Side-chain preferences of an antibody Fv against a Rhodoluna VapC toxin

The surface covered by the Fv lies on a VapC family toxin from a type II toxin-antitoxin system of Rhodoluna. It comprises a helical stretch of mixed charged, polar and hydrophobic residues, together with neighboring helix and loop segments nearer the N terminus. All structures and binding effects described here come from computation rather than measurement.

Target sequence: MARLVIDTSVLISIARQQIDIEKVVSPSDDLLLPTVVIAEFLTGIELMKSAKSKIRQIQFLTHFKALAEVLEFTESEARAFAVLEASAVRAGTPMSEFDLVIAAHATVESALLLTSDKKSRFAELPGVIARVV

Starting Fv: VH: DVQLQESGPSLVKPSQTLSLTCSVTGDFRTLFLLSWIRKFPGNRLEYMGYVFSFKLTVYNPSLKSRISITRDTSKNQYYLDLNSVTTEDTATYYCANTFEGYWGQGTLVTVSA VL: DIVLTQSPATLSVTPGNSVSLSCRASQSVGEFLHWYQQKSHESPRLLIKYAKFLESGIPSRFSGSGSGTDFTLSINSVETEDFGMYFCQQSDSLLYTFGGGTKLEIK

Folding the sequences together gives this model.
């Protein structure tokens, strides 16, 4: 019964079958998908050279979006983003803006942030609880 | 390779529940979608429904009040329950992964008194 | 629901001739249209995925074209083993549907 925000690395890993979603997410959990993650995933599709592969990944994304609650960036997230970015700037450890958007969603939703990037710095942000999967 | 096998009764009486099992063997790591599809005596195919991953189940609206598709991941089995059958439910029933093109052999189920 | 209308319902052909089978969708399905063959007493066999991509092991005399609402399956120089039912199936919407089928039979 947790709320789980996923980053782009997790979505890619599931699409490539590098992680099993059933071992990461229970049926009772709420899976939350920021639109910025969708944007990054679609960018990856646009860069593929194989038309068959692009179409297969679009199909995957369609089904995955049906599993999840898609999160849009609103003023609530903008306020959270400003706090998180300012914290990173003061610490001298700037993060990418897309990662800060994902982290903002996690704070607004009071959600656990899932990443498959072992080098991620999400947990250094105030109020962000992250798990590497 | 992935193999799909349907099992269950070949004869069901009207008003009863038709229950079928799909057993999945072989390399399962790419199997995201399991579907139930039936072929009527007139060679018409009907997509009954499917489960994608562990949480998304989609049913044909014409069957929505009568159909249930479930699974048991520990046994690698998927189940079809169709309630309140009539003779119009007589068909060959298939389980399939239509993403990858894997189909079971099909099982003929006859509904008659 | 996305309705797929296949035409003709029956197509009689002499082996060696070429044929085209039509599938029309009630709304755009993009490229998410697939073609199946089903011979008597067999399971459906996937021929073409995503409108135009021939599946492994399918003879090159089969080809597919189209996008959106109008799709065609072509068989160049029909062989006796090609007779049977042909179905289109869409996967654009979450509710998948089949067309009514075209029976390909010997003339």
């Amino acid at each position: 019964m947790a709320r789980l925000v996923i980053d782009t690395s997790v979505l890619i890993s599931i699409a490539r079958q590098q992680i099993d979603i059933e071992k990461v997410v229970s049926p009772s959990d709420d899976l939350l998908l920021p639109t910025v993650v969708i944007a990054e995933f679609l960018t990856g599709i646009e860069l593929m050279k194989s038309a068959k592969s692009k179409i297969r990944q679009i199909q995957f994304l369609t089904h995955f979006k049906a599993l999840a609650e898609v999160l849009e960036f609103t003023e609530s997230e903008a306020r959270a983003f400003a706090v998180l970015e300012a914290s990173a700037v003061r610490a001298g450890t700037p993060m990418s803006e897309f990662d800060l958007v994902i982290a903002a969603h996690a704070t607004v939703e009071s959600a656990l942030l899932l990443t498959s990037d072992k080098k991620s710095r999400f947990a250094e942000l105030p109020g962000v609880i992250a798990r590497v999967v | 390779d992935v193999q799909l096998q349907e099992s269950g009764p070949s004869l069901v009486k009207p008003s009863q529940t038709l229950s079928l099992t799909c057993s999945v063997t072989g390399d399962f790591r790419t199997l995201f979608l399991l579907s139930w599809i039936r072929k009527f005596p007139g060679n018409r195919l009907e997509y009954m429904g499917y489960v994608f991953s562990f949480k998304l189940t989609v049913y044909n609206p014409s069957l929505k009040s009568r159909i249930s598709i479930t699974r048991d991941t520990s046994k690698n089995q998927y189940y079809l329950d169709l309630n309140s059958v009539t003779t119009e439910d007589t068909a060959t029933y298939y389980c399939a992964n239509t993403f990858e093109g894997y189909w079971g052999q099909g099982t003929l189920v006859t509904v008659s008194a | 629901d996305i309705v797929l209308t296949q035409s003709p319902a029956t197509l009689s052909v002499t082996p060696g001739n070429s044929v085209s089978l039509s599938c029309r969708a009630s709304q755009s399905v993009g490229e998410f249209l697939h073609w199946y063959q089903q011979k008597s007493h067999e399971s459906p066999r996937l021929l073409i995925k995503y409108a135009k991509f021939l599946e492994s092991g399918i003879p090159s005399r089969f080809s597919g074209s189209g996008s959106g609402t109008d799709f065609t399956l072509s068989i160049n120089s029909v062989e006796t083993e090609d007779f049977g039912m042909y179905f289109c199936q869409q996967s654009d919407s979450l509710l998948y549907t089949f067309g009514g089928g075209t029976k390909l039979e010997i003339k």

Numbering is sequential along each chain. Antibody residues carry the prefix VH or VL, and unprefixed residues belong to the target. Each mutant is built on and compared with the reference, the best design up to that point, which is initially the starting Fv.

1. VH F32H, in CDR-H1, is predicted to be neutral. The phenylalanine rests against Gln17, whereas the smaller, more polar histidine only grazes Asp20 and Glu22. The original contact appears to contribute little in this background, and the reference is unchanged.

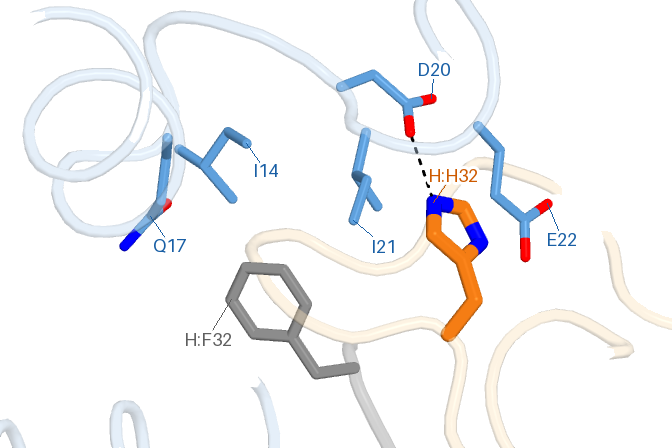
VH F32H near target Gln17, Asp20 and Glu22, with the old side chain in gray, the new one in orange and target residues in blue. In every panel, a dashed line is a polar contact in that particular model; the text counts only contacts that most of the models share.

2. VL Y50F, in CDR-L2, is computed to be unfavorable. Both rings lie against Lys52, Ile55 and Arg56, so the contacts do not explain the loss. The tyrosine hydroxyl may suit these partly polar surroundings, and it is retained.

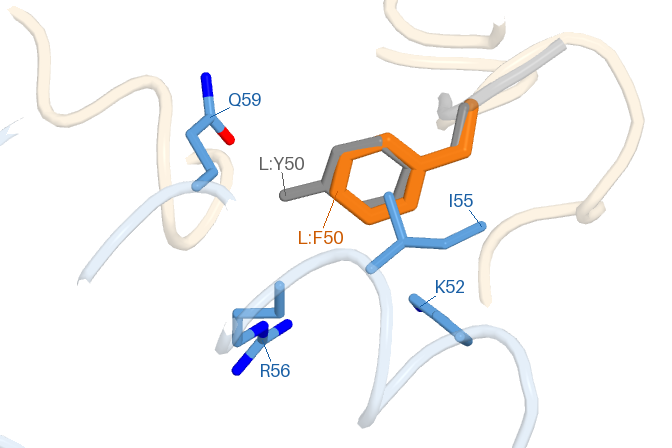
VL Y50F with target Lys52, Ile55, Arg56 and Gln59.

3. The mutant combining VH L56I in CDR-H2 with VL Y96S in CDR-L3 is less likely to bind, by the model. VH Leu56 covers Ala66 and Leu67, and VL Tyr96 both packs against and hydrogen-bonds to His63. Neither replacement keeps a stable contact. VL Phe32 also loses Ile58, although VH Phe52 gains Phe64. Either mutation could be responsible, and both are discarded.

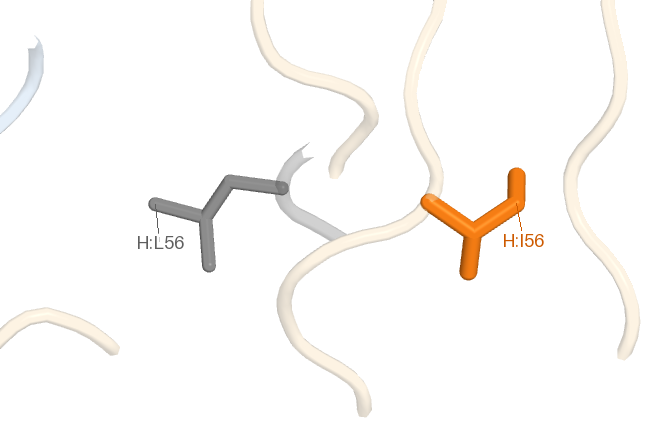
VH L56I, with the old binder superposed on the new pose and no target residue close enough to be drawn.

4. VH K55N, in CDR-H2, is predicted to be strongly deleterious. The lysine hydrogen-bonds to the backbone of Asp29 and lies against Leu67. The mutant cannot be placed on the target with confidence, so its contacts are unknown. Asparagine is plausibly too short to serve both roles, and the lysine stays.

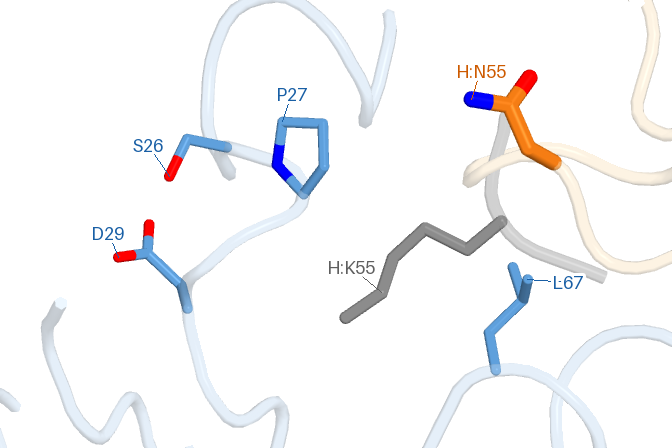
VH K55N with target Ser26, Pro27, Asp29 and Leu67.

5. Together, VH T30A in CDR-H1 and VL S93G in CDR-L3 are computed to be favorable. Threonine packing on Gln17 gives way to a marginal alanine contact, while the glycine brushes Thr62 and His63, where serine has no stable partner. Smaller residues may let the loops settle more comfortably, but these faint contacts do not account for the gain or assign it to either mutation. The double mutant becomes the reference.

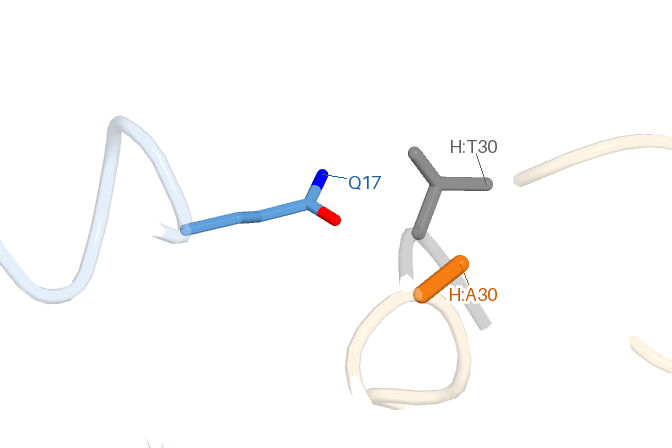
VH T30A beside target Gln17.

6. Pairing VL F32G in CDR-L1 with VL F53Y in CDR-L2 is predicted to be deleterious. Glycine gives up the ring's contacts with Ile55, Ile58 and Gln59, and the new tyrosine keeps Lys52 but not Ala51. Elsewhere, VH Phe54 trades packing on Ile21 for a backbone hydrogen bond to Glu22, and VL Tyr96 no longer packs on His63. Removing a ring from the helix surface is the likelier cause, though the pair cannot establish this. Neither mutation is kept.

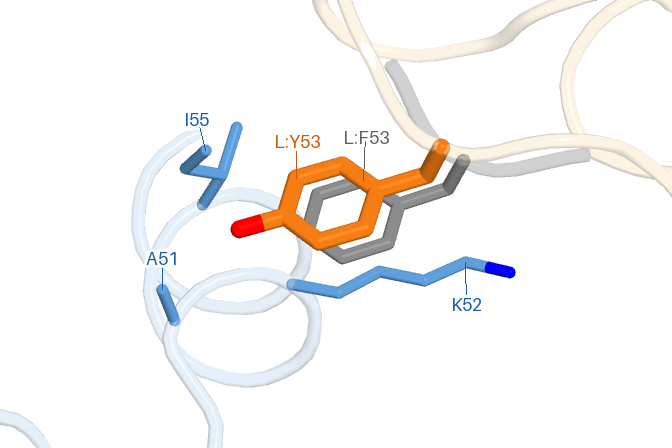
VL F53Y with target Ala51, Lys52 and Ile55.

7. With VH F99W in CDR-H3, the Fv is much more likely to bind, by the model. Phenylalanine touches Arg56 and Gln59, whereas tryptophan spans Gln59, Phe60 and His63. The larger indole probably fills this part of the helix face better, reaching two aromatic residues. The gain comes despite the loss of VL Phe32 packing on Ile58 and of a hydrogen bond from VL Tyr96 to Gln59. This mutant is the new reference.

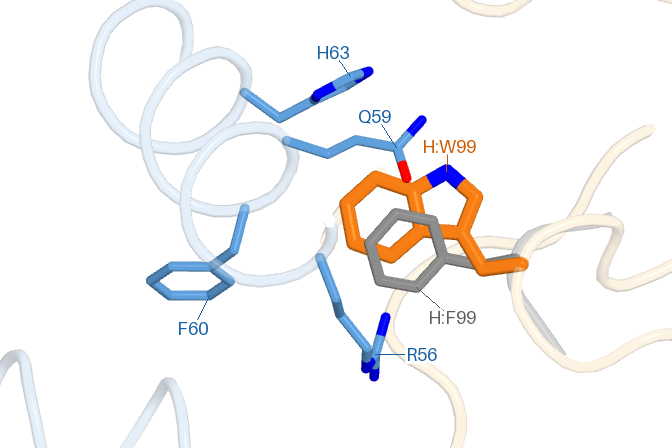
VH F99W with target Arg56, Gln59, Phe60 and His63.

8. VH S53L, in CDR-H2, is predicted to be beneficial. Serine scarcely reaches Ile21 and Leu67, while leucine nestles against both and adds Ile14 and Phe64. Burying an aliphatic side chain among four hydrophobic residues is the likely source of the gain. The framework residue VH Thr73 also acquires a hydrogen bond to Glu22. The leucine is carried forward into the reference.

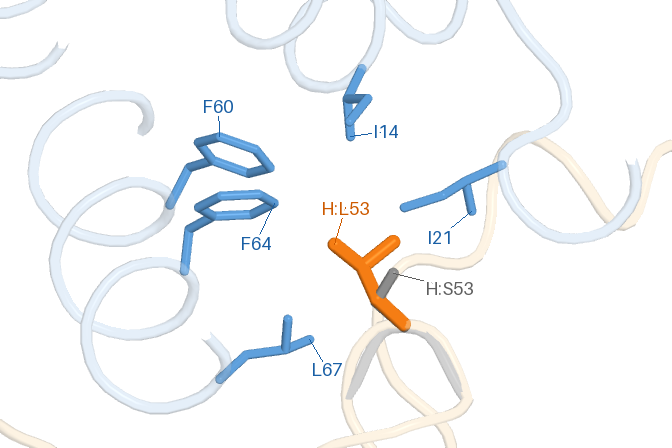
VH S53L among target Ile14, Ile21, Phe60, Phe64 and Leu67.

9. The combination of VH R29S in CDR-H1 and VH K55G is computed to be unfavorable. The arginine rests on Asp20, whereas serine only skims Gln17. Glycine, just touching Glu22, forfeits the lysine's hydrogen bonds to the Pro27 and Asp29 backbone and its packing on Leu31 and Leu67. VH Phe54 picks up those two leucines and a backbone hydrogen bond to Glu22, but VH Phe52 loses Phe60 and Phe64, and VH Leu53 loses Phe64. The lysine may help seat the whole loop, although its role is not isolated here. The reference stands.

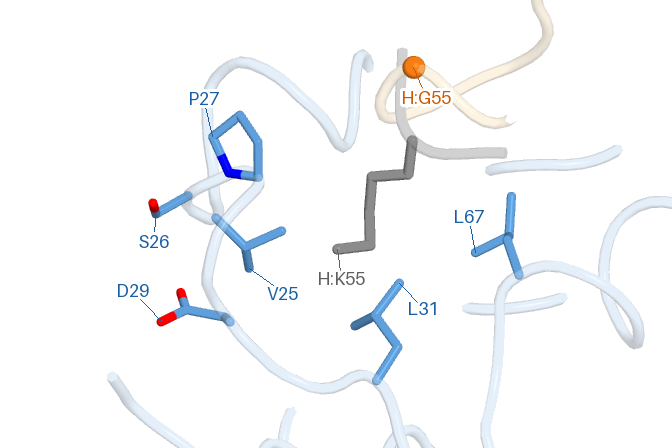
VH K55G with target Pro27, Asp29, Leu31 and Leu67.

10. The model finds essentially no change in the likelihood of binding for VH F54Y, in CDR-H2. Tyrosine preserves the contacts with Ile21, Glu22, Val25, Ser26 and Pro27 and adds Leu67. Meanwhile, VH Lys55 loses Leu31 and VH Thr73 loses its hydrogen bond to Glu22. Either ring seems to fit, and phenylalanine remains.

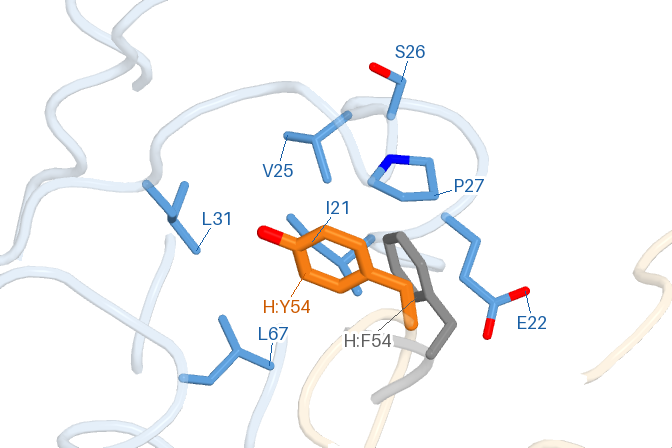
VH F54Y with target Ile21, Glu22, Val25, Ser26, Pro27 and Leu67.

11. Introducing VH E100W in CDR-H3 alongside VL F53V leaves the Fv less likely to bind, by the model. Tryptophan replaces a salt bridge to Arg56 with packing alone, and valine touches Lys52 but not Ala51. The salt bridge between VL Glu55 and Lys52 also disappears, as does the hydrogen bond from VH Thr73 to Glu22. Poorer charge pairing may explain the result, but the smaller valine could also contribute. Both mutations are set aside.

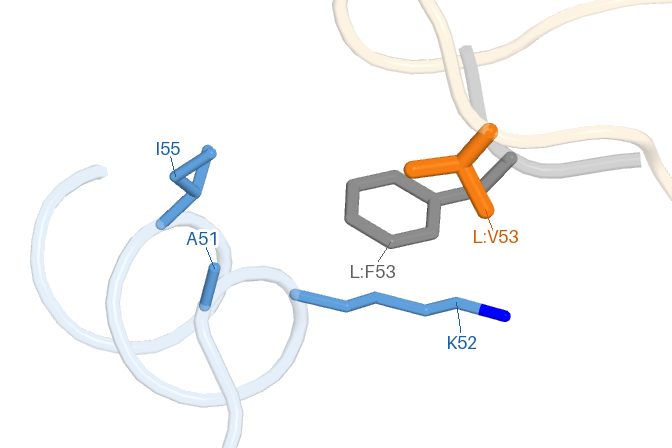
VL F53V with target Ala51, Lys52 and Ile55.

12. On its own, VL F53Y is predicted to be neutral. The ring again keeps Lys52 and loses Ala51, so the latter contact seems dispensable. This points to VL F32G as the main liability in mutant 6, although the background has since changed. The reference is retained.

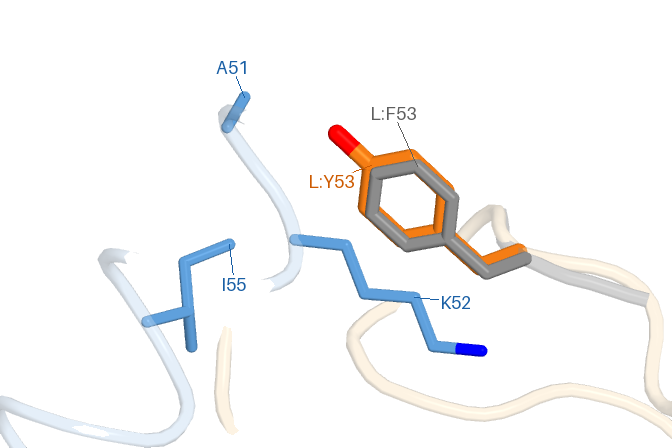
VL F53Y beside target Ala51, Lys52 and Ile55.

13. VL E55D, in CDR-L2, is computed to have little effect. The shorter aspartate loses the salt bridge to Lys52 and finds no other stable partner, while a backbone hydrogen bond to Gln17 passes from VH Ala30 to VH Arg29. This salt bridge appears to be worth little, at least while the negative charge remains. The mutation is not adopted.

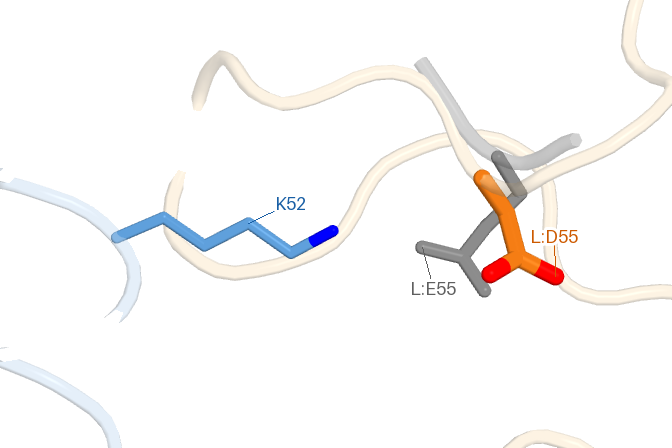
VL E55D near target Lys52.

14. For VL E31Q, in CDR-L1, the predicted effect is neutral. Glutamate and glutamine are similar in size and both lean on Ile55, which suggests that the contact does not depend on charge. The reference keeps its glutamate.

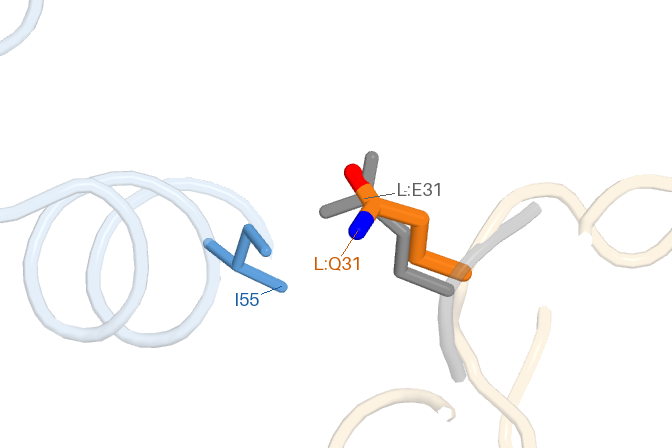
VL E31Q against target Ile55.

15. VH L33F in CDR-H1, combined with VH K55G, is computed to be highly unfavorable. Neither residue at VH position 33 makes a stable target contact, and glycine again exchanges the lysine's hydrogen bonds and packing for a faint contact with Glu22. VH Leu53 and VH Phe54 gain contacts with Glu22, and the latter also reaches Leu31. However, VH Phe52 and VH Leu53 both lose Phe64, and VH Phe32 loses Ala15. The larger drop than in mutant 9 may reflect crowding within VH by the new ring, though the contacts do not show this. Neither mutation is retained.

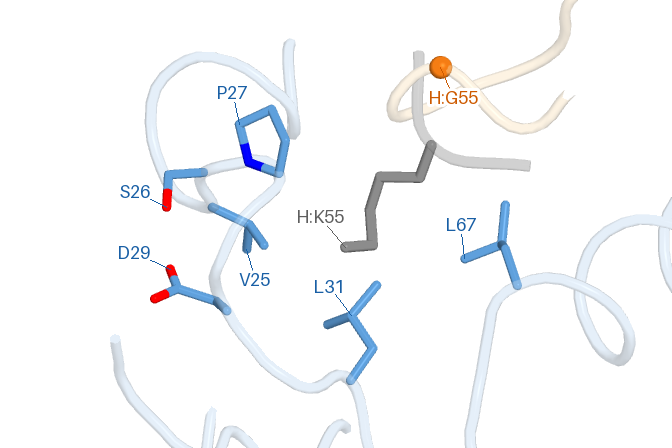
VH K55G with target Val25, Pro27, Asp29, Leu31 and Leu67.

The best design overall is mutant 8, which carries VH T30A, VH S53L, VH F99W and VL S93G. Its interface is modeled with confidence, and it is predicted to be far more likely to bind than the starting Fv.

Final Fv: VH: DVQLQESGPSLVKPSQTLSLTCSVTGDFRALFLLSWIRKFPGNRLEYMGYVFLFKLTVYNPSLKSRISITRDTSKNQYYLDLNSVTTEDTATYYCANTWEGYWGQGTLVTVSA VL: DIVLTQSPATLSVTPGNSVSLSCRASQSVGEFLHWYQQKSHESPRLLIKYAKFLESGIPSRFSGSGSGTDFTLSINSVETEDFGMYFCQQSDGLLYTFGGGTKLEIK

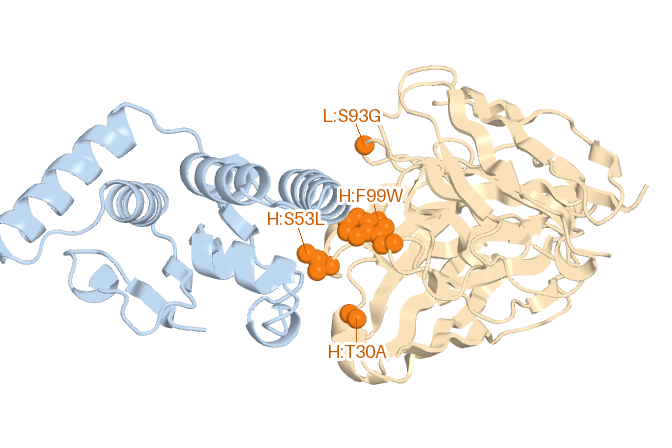
The final complex, with the target in pale blue, the binder in pale orange and side chains that differ from the start as orange spheres.

The predictions favor a binder that fills two adjoining sites: a large aromatic, tryptophan at VH 99, across Gln59, Phe60 and His63, and an aliphatic residue, leucine at VH 53, among Ile14, Ile21, Phe64 and Leu67. They also favor lysine at VH 55, long enough to cross Leu31 and Leu67 and donate hydrogen bonds to the backbone of Pro27 and Asp29. Every mutant that replaces it fares worse. Tyrosine is preferred to phenylalanine at VL 50, where it hydrogen-bonds to Gln59 in the final model.

Evidence from double mutants more tentatively supports a ring at VL 32 over Ile55, leucine at VH 56 against Ala66 and Leu67, tyrosine at VL 96 on His63, glutamate at VH 100 facing Arg56, and small residues at VH 30 and VL 93. Conservative changes appear tolerated at VH 54, VL 31, VL 53 and VL 55. What the predictions chiefly disfavor is shortening VH Lys55 or stripping aromatic side chains from the helix face between Ile55 and His63.